Q: What is the target, and where does the binder sit?

A: It is a deazaflavin-dependent nitroreductase from Actinomycetes. The site spans two helical stretches and neighbouring loops, mixing hydrophobic and acidic side chains.

Q: The binder is an antibody Fv, with heavy (HC) and light (LC) chains each numbered sequentially.

Target: MTDPRLSIRPPEWLKDVNAQIMSDPESSAAVLTVVGRRSGTPRRTPVTLYETEGSRYLVGGFPGADWVRNVRAAETAELSVAGTEERIRLVELDAASAEPILRAWPEVTPDGVAIMRDAGVIPDVTPDSLAAVAGLCPVFRVESA

Starting design: VH: EVQLVESGGGLVQPGGSLRLSCAASGFKLSNLNIHWVRQAPGKGLEWVGLIYVQLGKTIYDPKFQDRATISADNSKNTAYLQMNSLRAEDTAVYYCAREFQLFLPYWGQGTLVTVSS VL: DIQMTQSPSSLSASVGDRVTITCRASRDLSIFLNWYQQKPGKAPKVLIYYTDRLREGVPSRFSGSGSGTDYTLTISSLQPEDFATYYCLQSRNKPLTFGQGTKVEIK

Predicted structure:
Amino acid sequence: MTDPRLSIRPPEWLKDVNAQIMSDPESSAAVLTVVGRRSGTPRRTPVTLYETEGSRYLVGGFPGADWVRNVRAAETAELSVAGTEERIRLVELDAASAEPILRAWPEVTPDGVAIMRDAGVIPDVTPDSLAAVAGLCPVFRVESA
Amino acid sequence: EVQLVESGGGLVQPGGSLRLSCAASGFKLSNLNIHWVRQAPGKGLEWVGLIYVQLGKTIYDPKFQDRATISADNSKNTAYLQMNSLRAEDTAVYYCAREFQLFLPYWGQGTLVTVSS
Amino acid sequence: DIQMTQSPSSLSASVGDRVTITCRASRDLSIFLNWYQQKPGKAPKVLIYYTDRLREGVPSRFSGSGSGTDYTLTISSLQPEDFATYYCLQSRNKPLTFGQGTKVEIK
């Protein structure tokens, strides 16, 4: 009973977008750095950081993304926001705890959710459709290490 | 539903100042980049500047650098454009737009500023 | 600053015609060239982003192509509702810069 969506990766064209974002020192993007599970070298990825009720979260909208797999293999990562580096731990939430974060995701990143739909992760961009992928799309709580 | 609504336009005398508002609904501004673009009557689109709301950092087209200030108030979910030392050539419809990863998919309806000599 | 040269500045065409609009940049844009449609009294609407990606809800008769410094918007079969002004926008570097626009008039 393996969900085929577990293998869905970000579209290839996002590589150029991510490279441009990370080349701009004035970008507001949050950048996650985590050691590659196979390469052993640091891998940098722009991520959407969602803060609510005093907690910070990352969502793996593409379950097969390299950063998701690398985070699960690593003890810690680095998070860069506004030029400030922080050593973090990412705690993966269970489906019940992930559900309200995913339900909010369409409001947090409407275009990010549209890309998830186009890739086949969700059938539409509604809060109910995002909530329904709890347990498929991981949600990580960001904690200081 | 993602919406941006500009307000604060109107008639201003040369040398005057004006503050335009860009109210967001359906999303929170706090982690986003908000741009201001203007269009003089019968003319093309002209980029004014942006704010990285999370950082509070602003970037302007050099021609506006010393007359424009872009800001945001997260408690009101609103971005602002302050224009000083207005001239007749500043007469334009002013739009705010929300960036997504290096393009502008969401625009407000615009607000007209008329600088009358 | 990256300069954008858009051509033509205006054109007239019949319903069903193939229309081509071009933008040339003073520097390489990678994929960061976007196309907007603007109808009188309305805000611009994105048609194409990242050179060739069609925004949801935009008719498939619109397409984008190009690389480096040369980019093209094509309308394969012009429709009456395509009467508008079209702008390219480079978003690779600040300040962002628009082409000067192309007004499309339908005969």

How should I read the outcomes?

A: Every structure and outcome reflects a model's prediction, not a laboratory measurement. Each round is compared with the template, the best design so far.

Q: LC Tyr50, in CDR-L2, rests against target Trp13 and Val17. Would LC Y50K be worth keeping?

A: No, predicted binding declines sharply, and the model cannot place the binder with confidence. A charge may be unwelcome beside this hydrophobic pair.

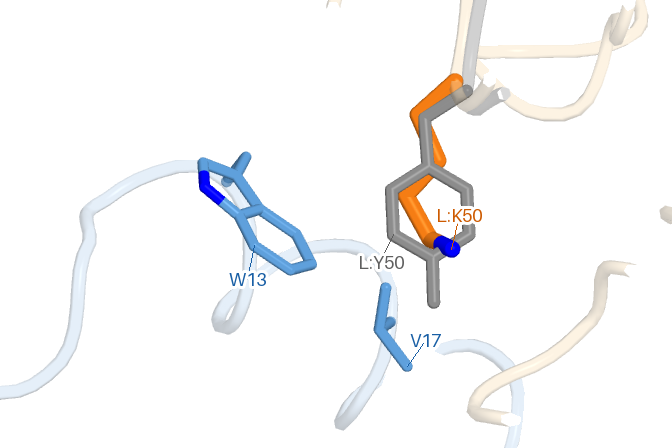
LC Y50K is shown by target Trp13 and Val17, with the old side chain gray, the new one orange and target residues blue. These views use one predicted model apiece and draw its polar contacts as dashes; the text goes by what most predictions agree on, which may be fewer bonds.

Q: HC Phe27 grazes target Glu107, and HC Lys57 pairs with target Glu26. Does combining HC F27K, HC K57N and LC Y50W hurt?

A: Yes, modelled binding suffers greatly. Lys27 and Trp50 keep their predecessors' contacts, but Asn57 loses the salt bridge. The binder shifts, and HC Phe100 leaves target Gly112 and Ile115. No single mutation can be blamed.

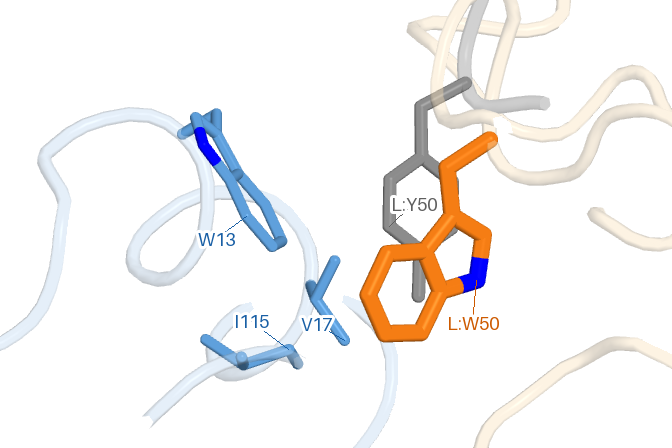
LC Y50W is shown with target Trp13, Val17 and Ile115.

Q: HC Tyr106, in CDR-H3, hydrogen-bonds to target Asp111. Is HC Y106F worth pursuing?

A: Yes, it is predicted to bind better and becomes the template. Without the hydroxyl, Phe106 has no stable target contact, while HC Phe27 meets target Pro110 and LC Glu56 nears the like-charged target Asp118. These contacts do not readily explain the gain.

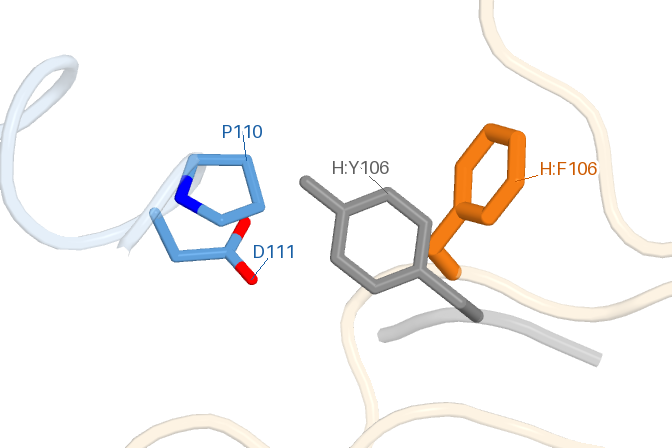
HC Y106F is shown with target Pro110 and Asp111.

Q: LC Ile31, in CDR-L1, brushes target Asp16 and Val17. Does LC I31K strengthen or weaken the complex?

A: It weakens the predicted complex. Lys31 forms no lasting contact, even with Asp16, and HC Phe27 and Lys28 let go of target Glu107 as other contacts rearrange. A nearby acid apparently does not guarantee a salt bridge.

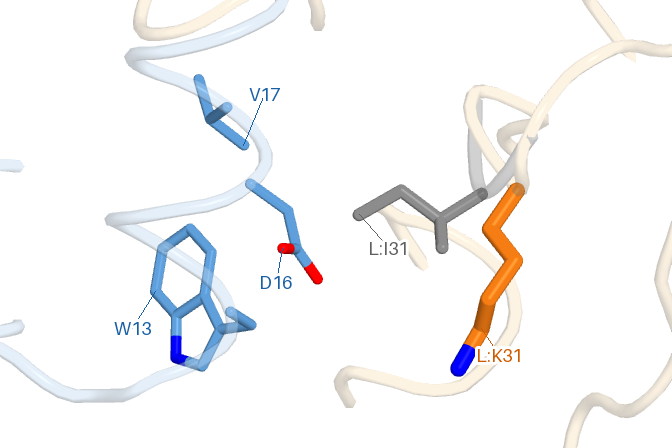
LC I31K is shown with target Trp13, Asp16 and Val17.

Q: HC Leu102, in CDR-H3, lies against target Gln20 and Ile21. Would adopting HC L102F pay off?

A: Not especially; computed binding barely changes. The ring also reaches target Val17, but either hydrophobic side chain seems adequate. Leucine stays.

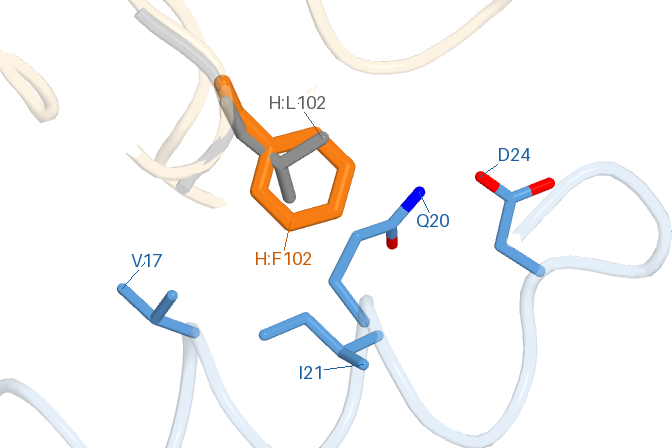
HC L102F is shown with target Val17, Gln20, Ile21 and Asp24.

Q: HC Asn33 skims target Ser28, HC Leu55 contacts target Ser28, Val81 and Ala82, and LC Arg92 hydrogen-bonds to target Gln20. Before I order HC N33D, HC L55R and LC R92K together, do they hurt?

A: No, they are predicted to help, and all three enter the template. Asp33 hydrogen-bonds to Ser28, and Lys92 keeps only the backbone bond to Gln20. Arg55, in CDR-H2, forms a salt bridge with target Glu26 and bonds to the backbone of target Pro25. Positive charge plausibly suits that acidic loop, though the credit cannot be divided.

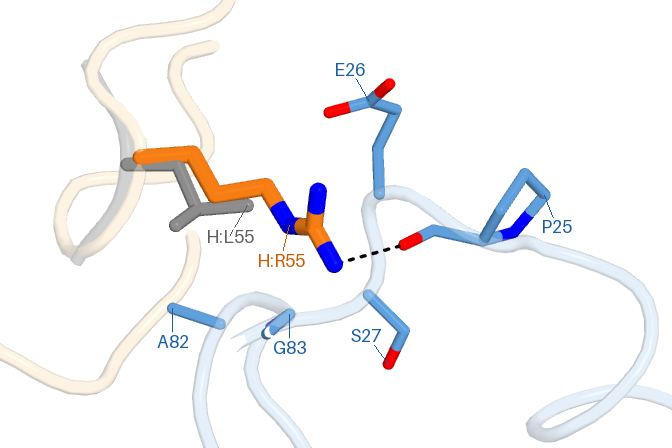
HC L55R is shown with target Pro25, Glu26, Ser27, Ala82 and Gly83, the old binder laid onto the new pose.

Q: HC Leu102 now contacts just target Gln20. Is HC L102F worth pursuing on this template?

A: Not for binding, which is predicted to stay about the same. Phenylalanine adds target Val17 and Ile21, again suggesting that more contact need not mean a better fit.

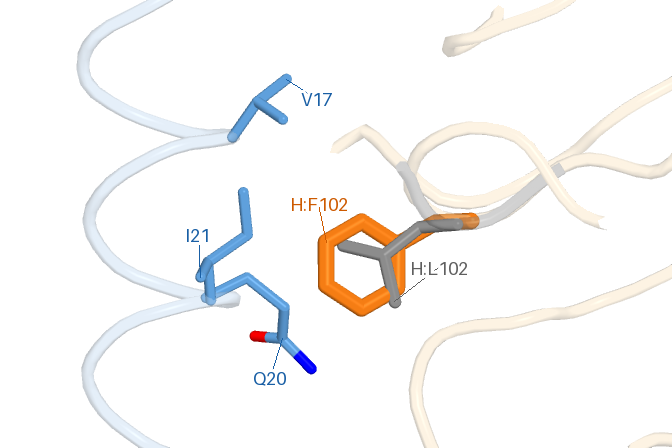
HC L102F is shown with target Val17, Gln20 and Ile21.

Q: LC Tyr50 still covers target Trp13 and Val17. Does LC Y50N strengthen or weaken the complex?

A: Neither, by prediction, so tyrosine stays. Asn50 only grazes the pair, while LC Tyr49 meets Trp13, perhaps compensating. The ring seems dispensable, so lysine's trouble may have been its charge or length.

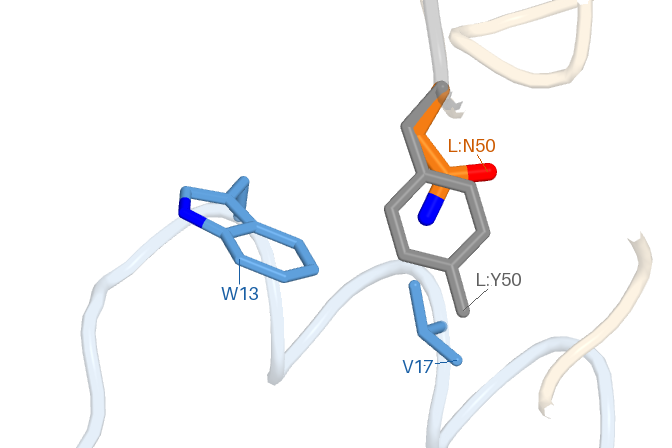
LC Y50N is shown with target Trp13 and Val17.

Q: HC Tyr52, in CDR-H2, hydrogen-bonds to target Asp24 and leans on target Glu26 and Ser27. Would HC Y52K be worth keeping?

A: Yes, predicted binding improves, making this the template. Lys52 forms a salt bridge with Asp24, which LC Lys94 releases, and HC Lys57 takes over the Glu26 bridge from HC Arg55. Lysine probably complements these acids better than tyrosine does.

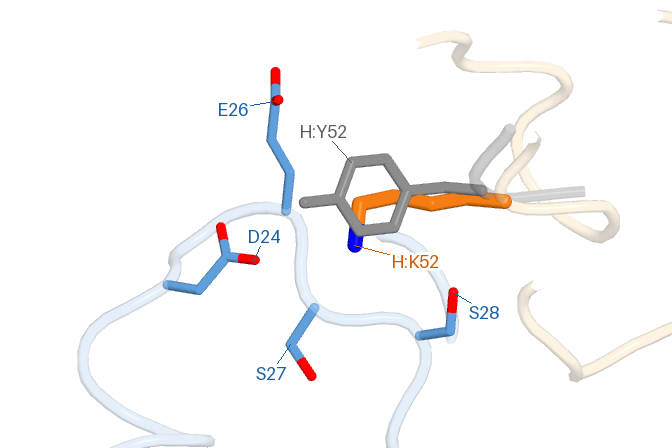
HC Y52K is shown with target Asp24, Glu26, Ser27 and Ser28.

Q: HC Phe103, in CDR-H3, only just reaches target Asp111. Does HC F103N hurt?

A: Yes, modelled binding suffers. Asn103 makes no consistent contact, the bridge from HC Lys52 to target Asp24 disappears, and HC Phe106 leaves target Pro110, which it had come to touch. The ring may support the binder's own loop.

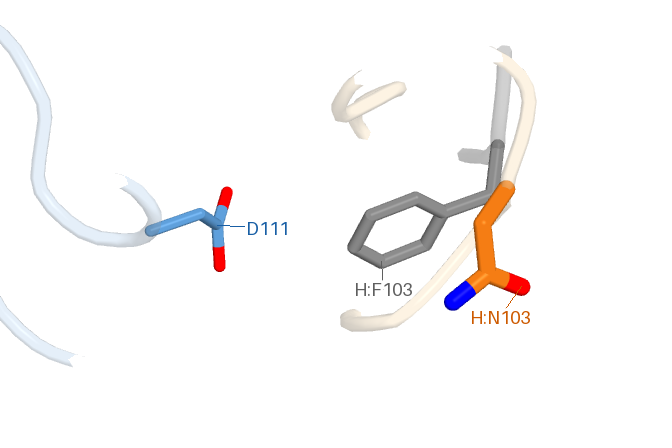
HC F103N is shown with target Asp111.

Q: HC Gln54 contacts target Ala82, and HC Gln101 contacts target Val17 and Ile21. Are HC Q54A, HC Q101L and HC F103Y worth pursuing together?

A: No, the variant is predicted to bind worse. Ala54 hardly reaches Ala82, Leu101 keeps only Val17, and Tyr103 still grazes target Asp111. Thinner packing may contribute, but no mutation is isolated.

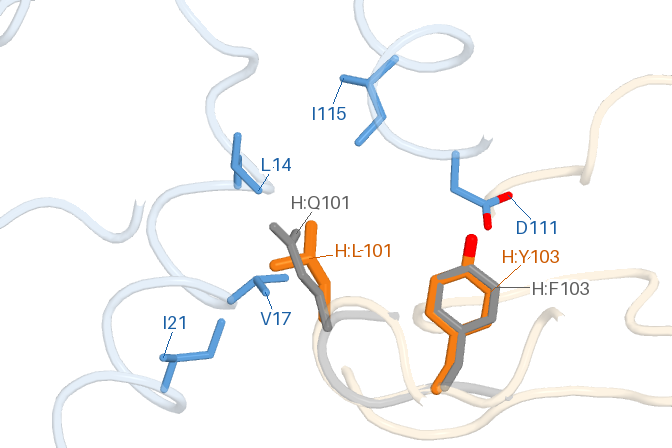
HC Q101L and F103Y are shown with target Leu14, Val17, Ile21, Asp111 and Ile115.

Q: Does HC F103I, replacing that same ring at the edge of target Asp111, strengthen or weaken the complex?

A: It greatly weakens the predicted complex. Ile103 has no persistent target contact, and HC Phe106 again leaves target Pro110. The contacts hardly explain so large a drop; phenylalanine's shape may matter more than hydrophobicity alone.

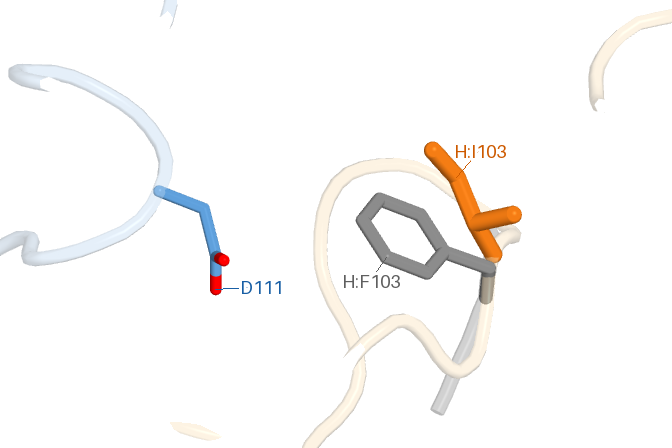
HC F103I is shown with target Asp111.

Q: LC Phe32, in CDR-L1, sits against target Val17 and Gln20. Would LC F32L be worth adopting?

A: No, computed binding declines steeply. Leu32 retains Gln20 but loses Val17, as does HC Gln101. The broad ring is probably needed to span both helix residues.

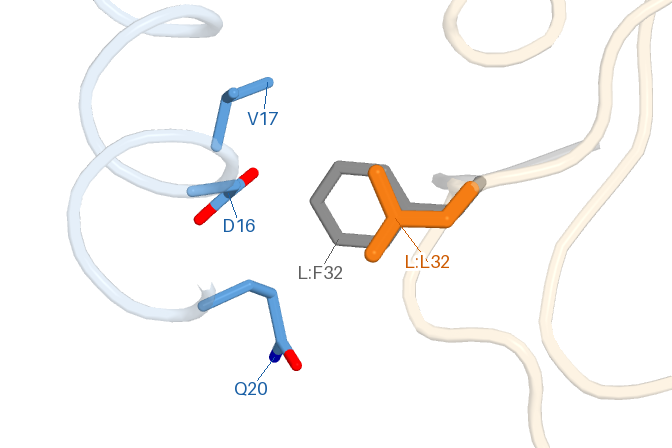
LC F32L is shown with target Asp16, Val17 and Gln20.

Q: LC Arg55, in CDR-L2, forms a salt bridge with target Asp111. Before I order LC R55Y, does it hurt?

A: Yes, predicted binding suffers badly. Tyr55 scarcely reaches Asp111, and a neutral ring presumably cannot replace the charge pairing.

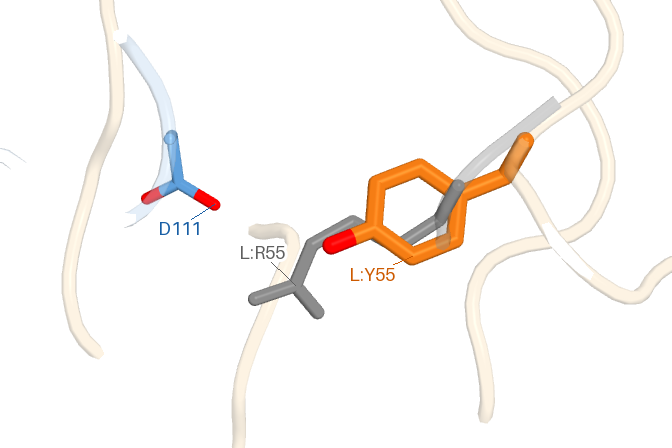
LC R55Y is shown with target Asp111.

Q: LC Phe32 and Tyr50 flank target Val17, while LC Arg55 holds target Asp111. Is the combination of LC F32Q, Y50A and R55Y worth pursuing?

A: No, it is predicted to bind far worse. Gln32 hydrogen-bonds to target Gln20 but loses Val17, Ala50 falls out of contact, and Tyr55 gives up the salt bridge, though HC Arg98 pairs with Asp111 instead. R55Y alone was very costly, so the others' share is unclear.

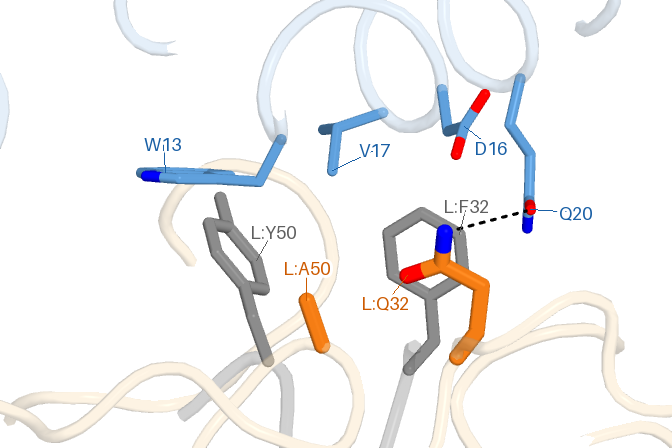
LC F32Q and Y50A are shown with target Trp13, Asp16, Val17 and Gln20.

Q: Which design is best overall?

A: The round nine template, carrying HC N33D, Y52K, L55R and Y106F with LC R92K. It is predicted to bind far better than the start, with a confidently modelled interface.

Final design: VH: EVQLVESGGGLVQPGGSLRLSCAASGFKLSNLDIHWVRQAPGKGLEWVGLIKVQRGKTIYDPKFQDRATISADNSKNTAYLQMNSLRAEDTAVYYCAREFQLFLPFWGQGTLVTVSS VL: DIQMTQSPSSLSASVGDRVTITCRASRDLSIFLNWYQQKPGKAPKVLIYYTDRLREGVPSRFSGSGSGTDYTLTISSLQPEDFATYYCLQSKNKPLTFGQGTKVEIK

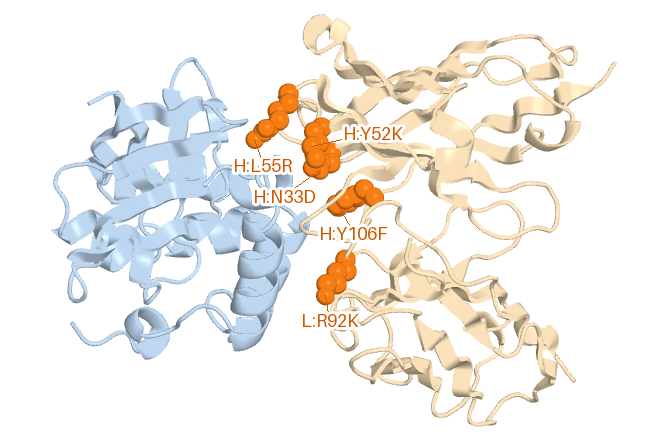
The final complex is shown with the target pale blue, the binder pale orange and side chains that differ from the start as orange spheres.

Q: What does this target want from a binder?

A: The predictions favor positive side chains facing its acids: HC Lys52, Arg55 and Lys57 around target Asp24 and Glu26, and LC Arg55 at target Asp111. They favor packing over target Trp13, Val17, Gln20 and Ile21, especially by LC Phe32, with some latitude at LC 50 and HC 102. Phenylalanine is preferred at HC 103 and 106 despite modest direct contact. They disfavor lysine at LC 31 or 50, shrinking LC Phe32, replacing HC Phe103 and removing LC Arg55's charge.